Tuning a minibinder against a Methanolobus protein

The target is the gamma-glutamylcyclotransferase AIG2-like domain-containing protein from Methanolobus.

Target sequence: MNIFVYGTLKKGDPNHALLDSSRFLCTTQTTESYVMLDFGAFPGVLKPEDISQMPVSPIKGEIYEISEQKLEELDLYEGDWYFRESVMLENGLSALMYFLKKIPPVNYKIITDGNWSGKNSGGY

Starting binder: GLSFPENKTRRRHRKQYRALYDAQVQEIVYLAKNGVSKEEIKRRVRATLREYIPDKRALKRIKKQLDGVVDEVVAEVENQ

Co-folded model of the target and the binder:
Amino acid sequence: MNIFVYGTLKKGDPNHALLDSSRFLCTTQTTESYVMLDFGAFPGVLKPEDISQMPVSPIKGEIYEISEQKLEELDLYEGDWYFRESVMLENGLSALMYFLKKIPPVNYKIITDGNWSGKNSGGY
Amino acid sequence: GLSFPENKTRRRHRKQYRALYDAQVQEIVYLAKNGVSKEEIKRRVRATLREYIPDKRALKRIKKQLDGVVDEVVAEVENQ
């Protein structure tokens, strides 16, 4: 099965090692647009219907082919703040993607270009 | 199922819990400076932690840490 990652699991980002055994397929972006927030050490993406009047963009990231066992590991890594759904990507593939259920009570900046990196926090 | 140590799970959530902790410290300072009572500050912090920290061990530890922060911040504000 395929997973689309946009945050700390990306190549070159802090927790990419969780995908070391998984096959990288390509870099792409979502066909739909979402709200992307930067919490400093990690990002979150929310569906626009769950957030009123925030900027949206396609989300940039990476697709990996993963096992069912790896998916269970990623669910524990992402934790209870997130849920996953299948999304369509610009390269024609579909993949599972993690979404925030709601904005947590942490400070955040809005990312308007769909691109997060652990090297710096995006601004608004 | 998953076959990794408990310490791995705690490490994976550390960033989320640290971000929550840091935001709560900022909120505690804000509320104390605006005259909210120590007891009310603790009540609000504990409610937030229960909603966002489902792991009982992490919740107990972080709750205790932030209770101490409330005591220290309120005392500092009262001395200024």

All structures and changes in binding described here are computed predictions, not laboratory measurements.

What does the swap Q16F do in the binder's first helix?

Result: The modelled interface deteriorates. Glutamine rests against the target's F42 and W81, but with phenylalanine the binder cannot be placed reliably. Aromatic neighbors alone seem a poor reason to add a ring. The starting design remains the parent, the best design so far, on which each step builds.

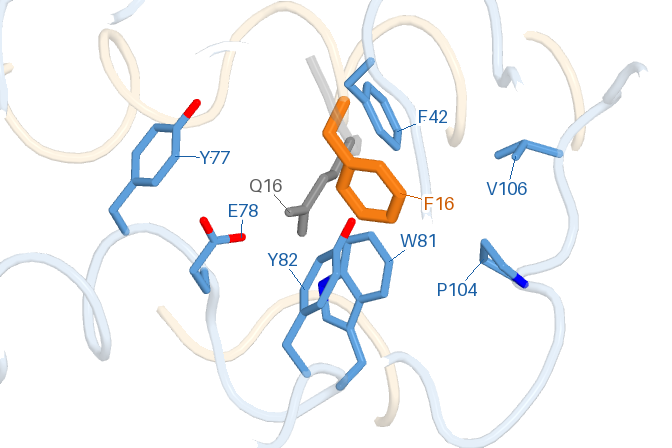
Q16F, with the old side chain in gray, the new one in orange and target residues including F42, E78 and W81 in blue. Throughout, dashed lines are the polar contacts of just the one model drawn; only those that persist from model to model count as bonds in the text.

How does K8L, earlier in that helix, fare?

Result: It comes out ahead in the prediction and joins the parent. Neither lysine nor leucine holds a steady contact with the target here, so the contacts do not explain the gain.

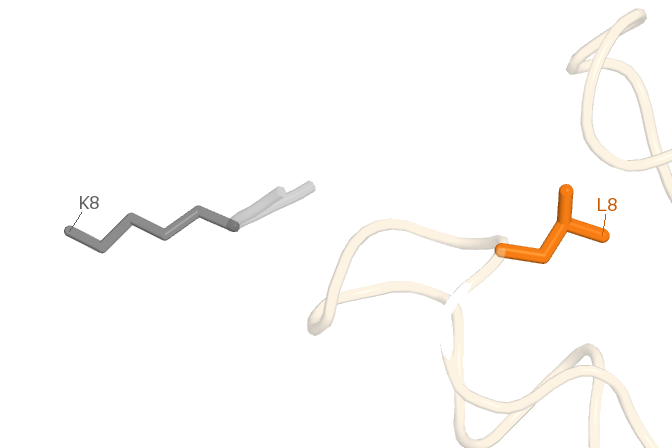
K8L, with the old binder laid onto the new pose and no target residue near enough to draw.

What happens with R12M, one turn along?

Result: The prediction is essentially unchanged, and the parent keeps arginine. Methionine gives up arginine's contact with the target's Y77, which suggests that this contact adds little as it stands.

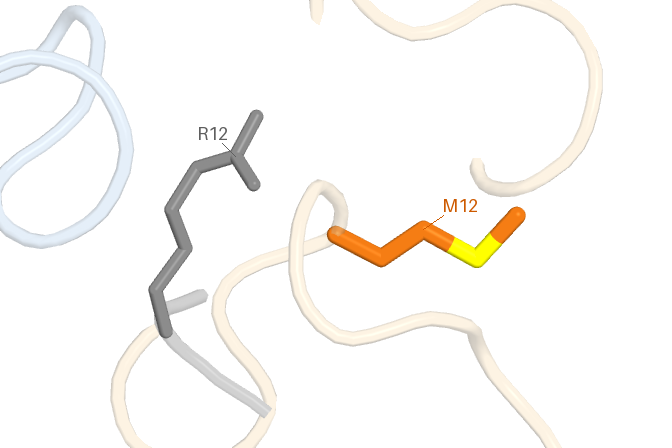
R12M, with the old binder laid onto the new pose and no target residue within drawing range.

What about E51K, a charge reversal in the second helix?

Result: The calculation strongly disfavors it. Glutamate forms a salt bridge with the target's K102, whereas the lysine variant has no dependable pose. Replacing an attraction with neighboring positive charges is the likely cause.

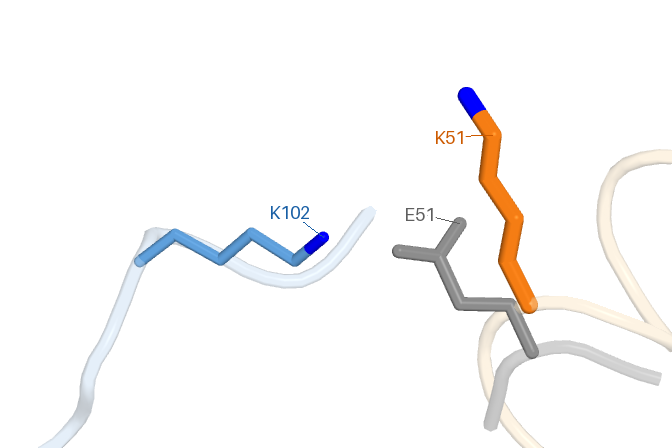
E51K beside the target's K102.

How does the first helix respond to H13R+A19H?

Result: The pair is predicted to diminish binding sharply. In the parent, H13 hydrogen-bonds to the backbone of target L76, and A19 nestles against target F42 and V106. Both side chains grow and the binder's placement becomes uncertain, but this step cannot separate their effects.

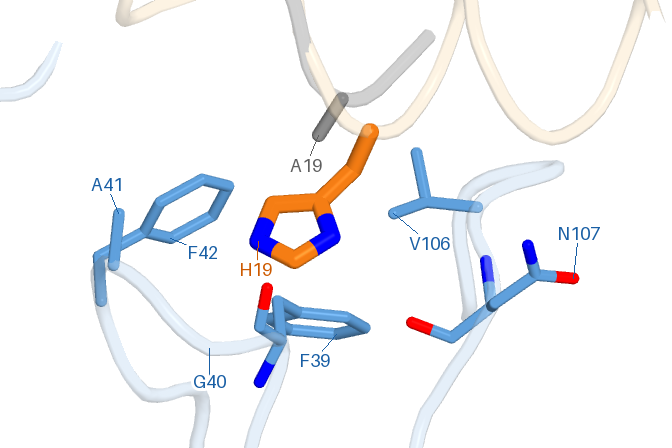
A19H, with the variant laid onto the parent's pose near target A41, F42 and V106.

What does the neutral amide of R12Q do?

Result: The modelled interface improves, and Q12 is carried forward. Glutamine lies against target Y77 as arginine did and adds a hydrogen bond to it. Nearby, binder F4 now meets target A17, and binder P5 meets target L18 and E73. Since methionine made no real difference, the gain probably reflects the amide's fit more than the loss of charge.

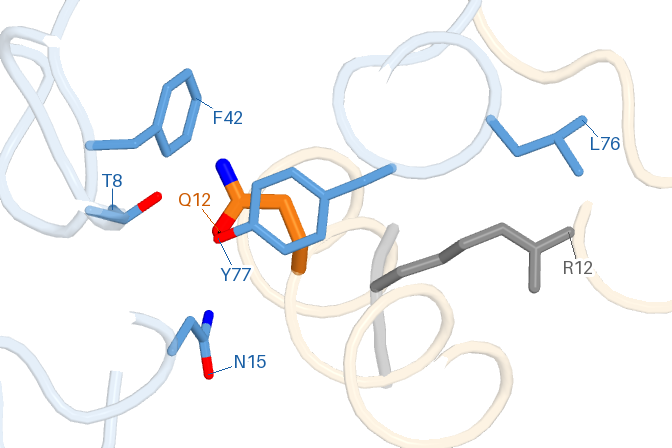
R12Q among target residues including N15, L76 and Y77.

What follows from T9R+H13Y, on adjacent turns of the first helix?

Result: This variant falls far behind in the prediction. Arginine touches target L76 as well as Y77, threonine's partner. Tyrosine, however, only grazes target G79 and D80, losing histidine's hydrogen bonds to the backbone of L76 and Y77. Binder P5 and L8 also part from target L18 and A17, respectively. The lost bonds may matter, though neither swap is isolated.

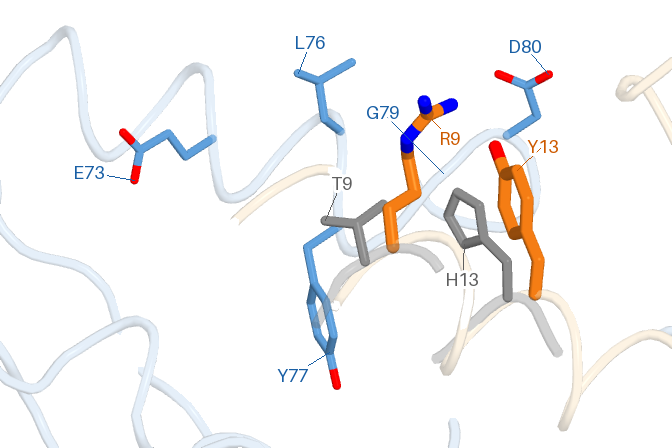
T9R+H13Y with target E73, L76, Y77, G79 and D80.

What if K15A shortens a side chain in the first helix?

Result: The swap is favored by the calculation and enters the parent. Lysine touches target A41 and F42, while alanine keeps only F42, and the binder's loop residue P54 leaves target D80. The gain thus comes without added contacts. Perhaps a small, helix-friendly residue suits this nonpolar spot better than a long, charged one.

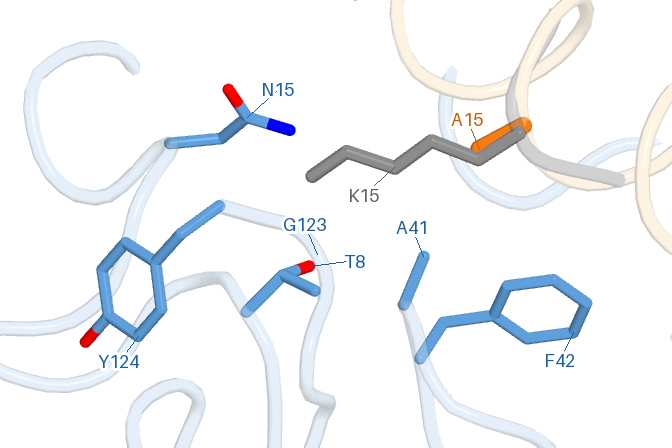
K15A near target residues including A41 and F42.

How does A19Y fare on the next turn?

Result: The modelled interface deteriorates severely. Alanine's methyl group fits against target F42 and V106, and with tyrosine no convincing arrangement emerges. The space is probably too tight for a ring, consistent with the earlier pair containing A19H.

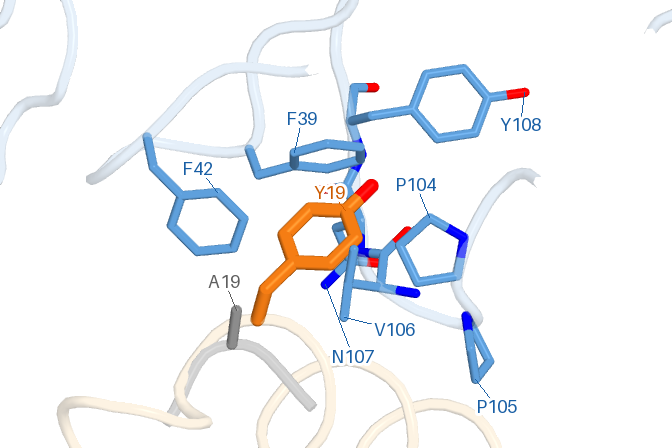
A19Y, with the variant laid onto the parent's pose near target F42, P105 and V106.

What is the effect of H13L?

Result: A large drop in binding is predicted. Leucine's side chain cannot make histidine's hydrogen bonds to the target backbone, and it merely brushes L76, Y77 and G79. Binder Q12 loses its bond to target Y77, and binder P5 leaves target E73. Binder L20 and P54 gain contacts with target W81 and D80, but these apparently cannot replace the polar anchor.

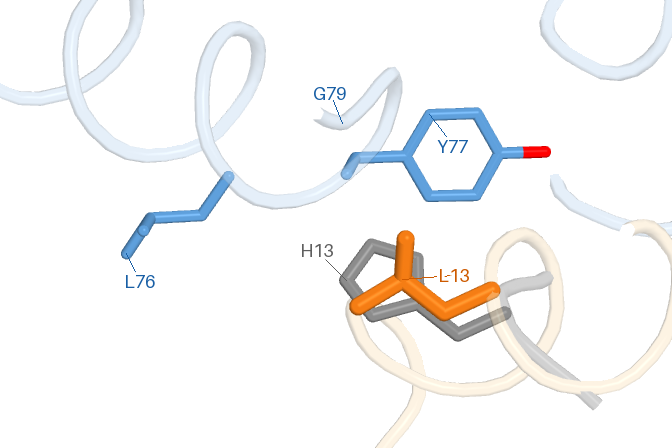
H13L beside target L76, Y77 and G79.

What does L20Y+A23Q do farther down the first helix?

Result: The pair is heavily disfavored by the calculation. The parent's L20 sits on target P105 and V106, and its A23 also touches V106. The variant lacks a trustworthy pose. Larger, more polar side chains may crowd this nonpolar loop, though either swap could be responsible.

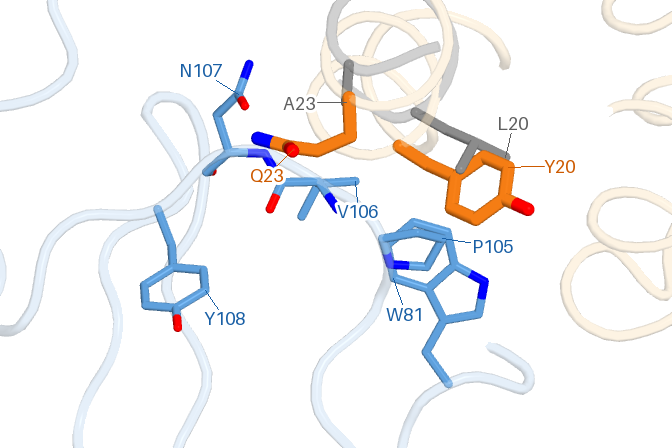
L20Y+A23Q, with the variant laid onto the parent's pose near target W81, P105 and V106.

How does Q16M compare with the parent?

Result: It comes out far behind in the prediction. Methionine still touches target F42 and W81 but lacks the hydrogen bond that glutamine now makes to the backbone of target E78. Binder L20 gains target W81, while binder P5 loses target L18. Together with Q16F, this suggests that the position needs a polar tip as well as packing.

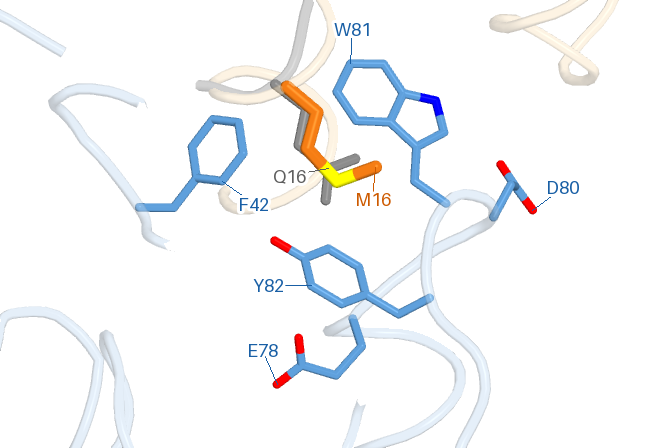
Q16M among target residues including F42, E78 and W81.

What about T9M+A23S, well apart on the first helix?

Result: The modelled interface deteriorates. Methionine adds target L76 to the Y77 contact, and serine keeps target V106 while hydrogen-bonding to the backbone and side chain of N107. These added contacts leave the decline unexplained, and neither swap can be singled out.

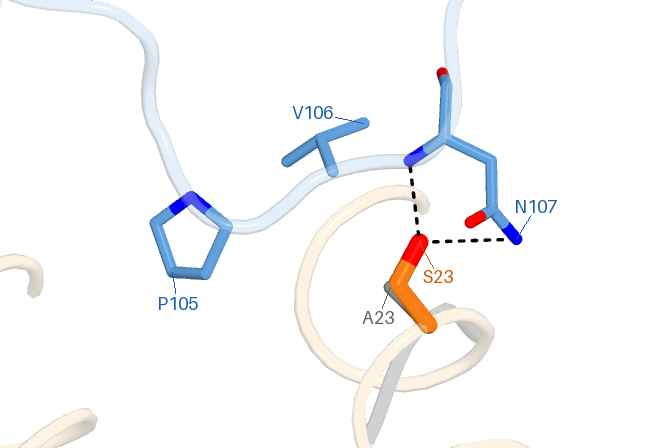
A23S beside target P105, V106 and N107.

What happens when Q12R restores the original residue?

Result: It is predicted to diminish binding greatly. Arginine touches target L76 and Y77 but trades glutamine's hydrogen bond to Y77 for one to the L76 backbone. Binder H13 and L20 pick up target G79 and W81, while binder F4 and P5 release target A17, L18 and E73. This mirrors R12Q and suggests that glutamine helps seat the start of the helix.

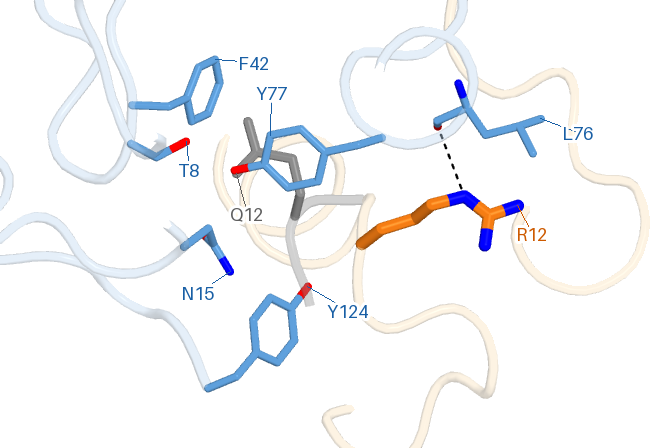
Q12R near target residues including L76 and Y77.

What does L8I, an exchange of isomers, do?

Result: The calculation disfavors it by a wide margin. By now leucine lies against target A17 and L18, whereas isoleucine makes no lasting contact. Binder F4 and P5 again lose their partners, although binder L20 gains target W81. Branching next to the backbone may suit both the helix and this patch less well.

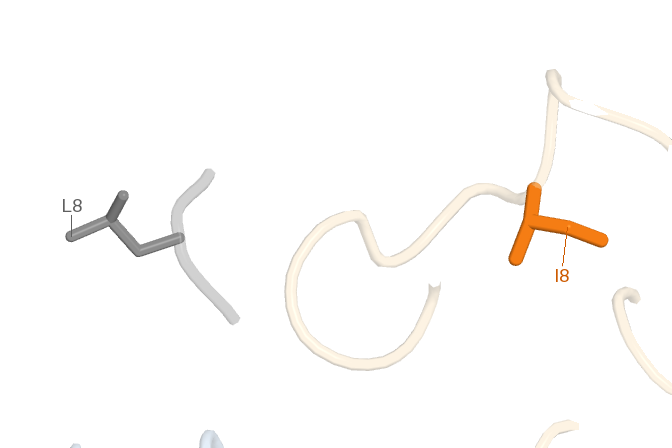
L8I, with the old binder laid onto the new pose and no target residue close enough to show.

How does F4L+T9A fare near the binder's N-terminus?

Result: The pair is predicted to boost binding, and both swaps are kept. Leucine only skims target A17, where phenylalanine made firmer contact. Alanine touches target L76 in addition to Y77, and binder L8 now reaches Y77 too. Smaller side chains may let the helix settle closer, but neither swap earns the credit alone.

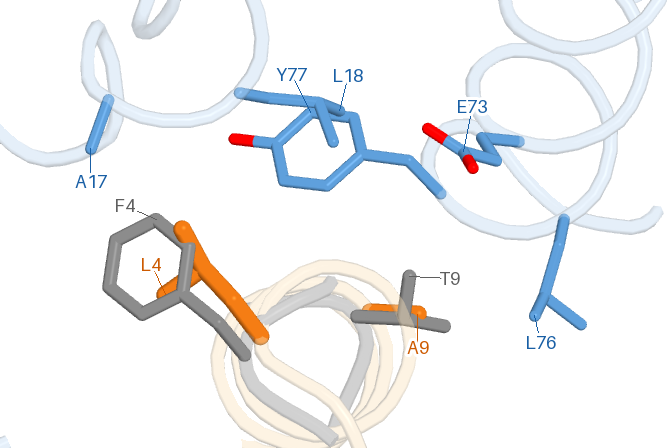
F4L+T9A with target A17, L18, E73, L76 and Y77.

The best design overall carries F4L+K8L+T9A+R12Q+K15A. It comes out far ahead of the start in the prediction, with a confidently modelled interface.

Final binder: GLSLPENLARRQHRAQYRALYDAQVQEIVYLAKNGVSKEEIKRRVRATLREYIPDKRALKRIKKQLDGVVDEVVAEVENQ

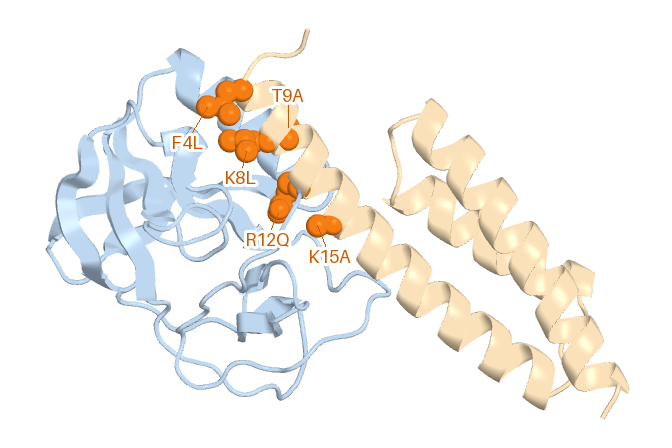
The final complex, with the target in pale blue, the binder in pale orange and side chains that differ from the start as orange spheres.

Against this target, the predictions favor a first helix with well-placed hydrogen bonds at its center: binder Q12 to target Y77, H13 to the backbone of target L76 and Y77, and Q16 to the backbone of target E78. Around these they favor close nonpolar fits, with leucine at binder position 8 against target A17, L18 and Y77, and alanines at 15 and 19 against target F42. Binder A9 beside target L76 and Y77, and binder L20 and A23 along target V106, fit this pattern, though they were varied only in pairs.

On the second helix, the predictions favor an acidic residue at 51 facing target K102. Binder Y52, never varied, lies against target W81, K102, P104 and P105. The calculations argue against bulk at binder position 19, hydrophobic replacements at 13 or 16, isoleucine at 8, arginine in place of Q12 and a positive charge at 51.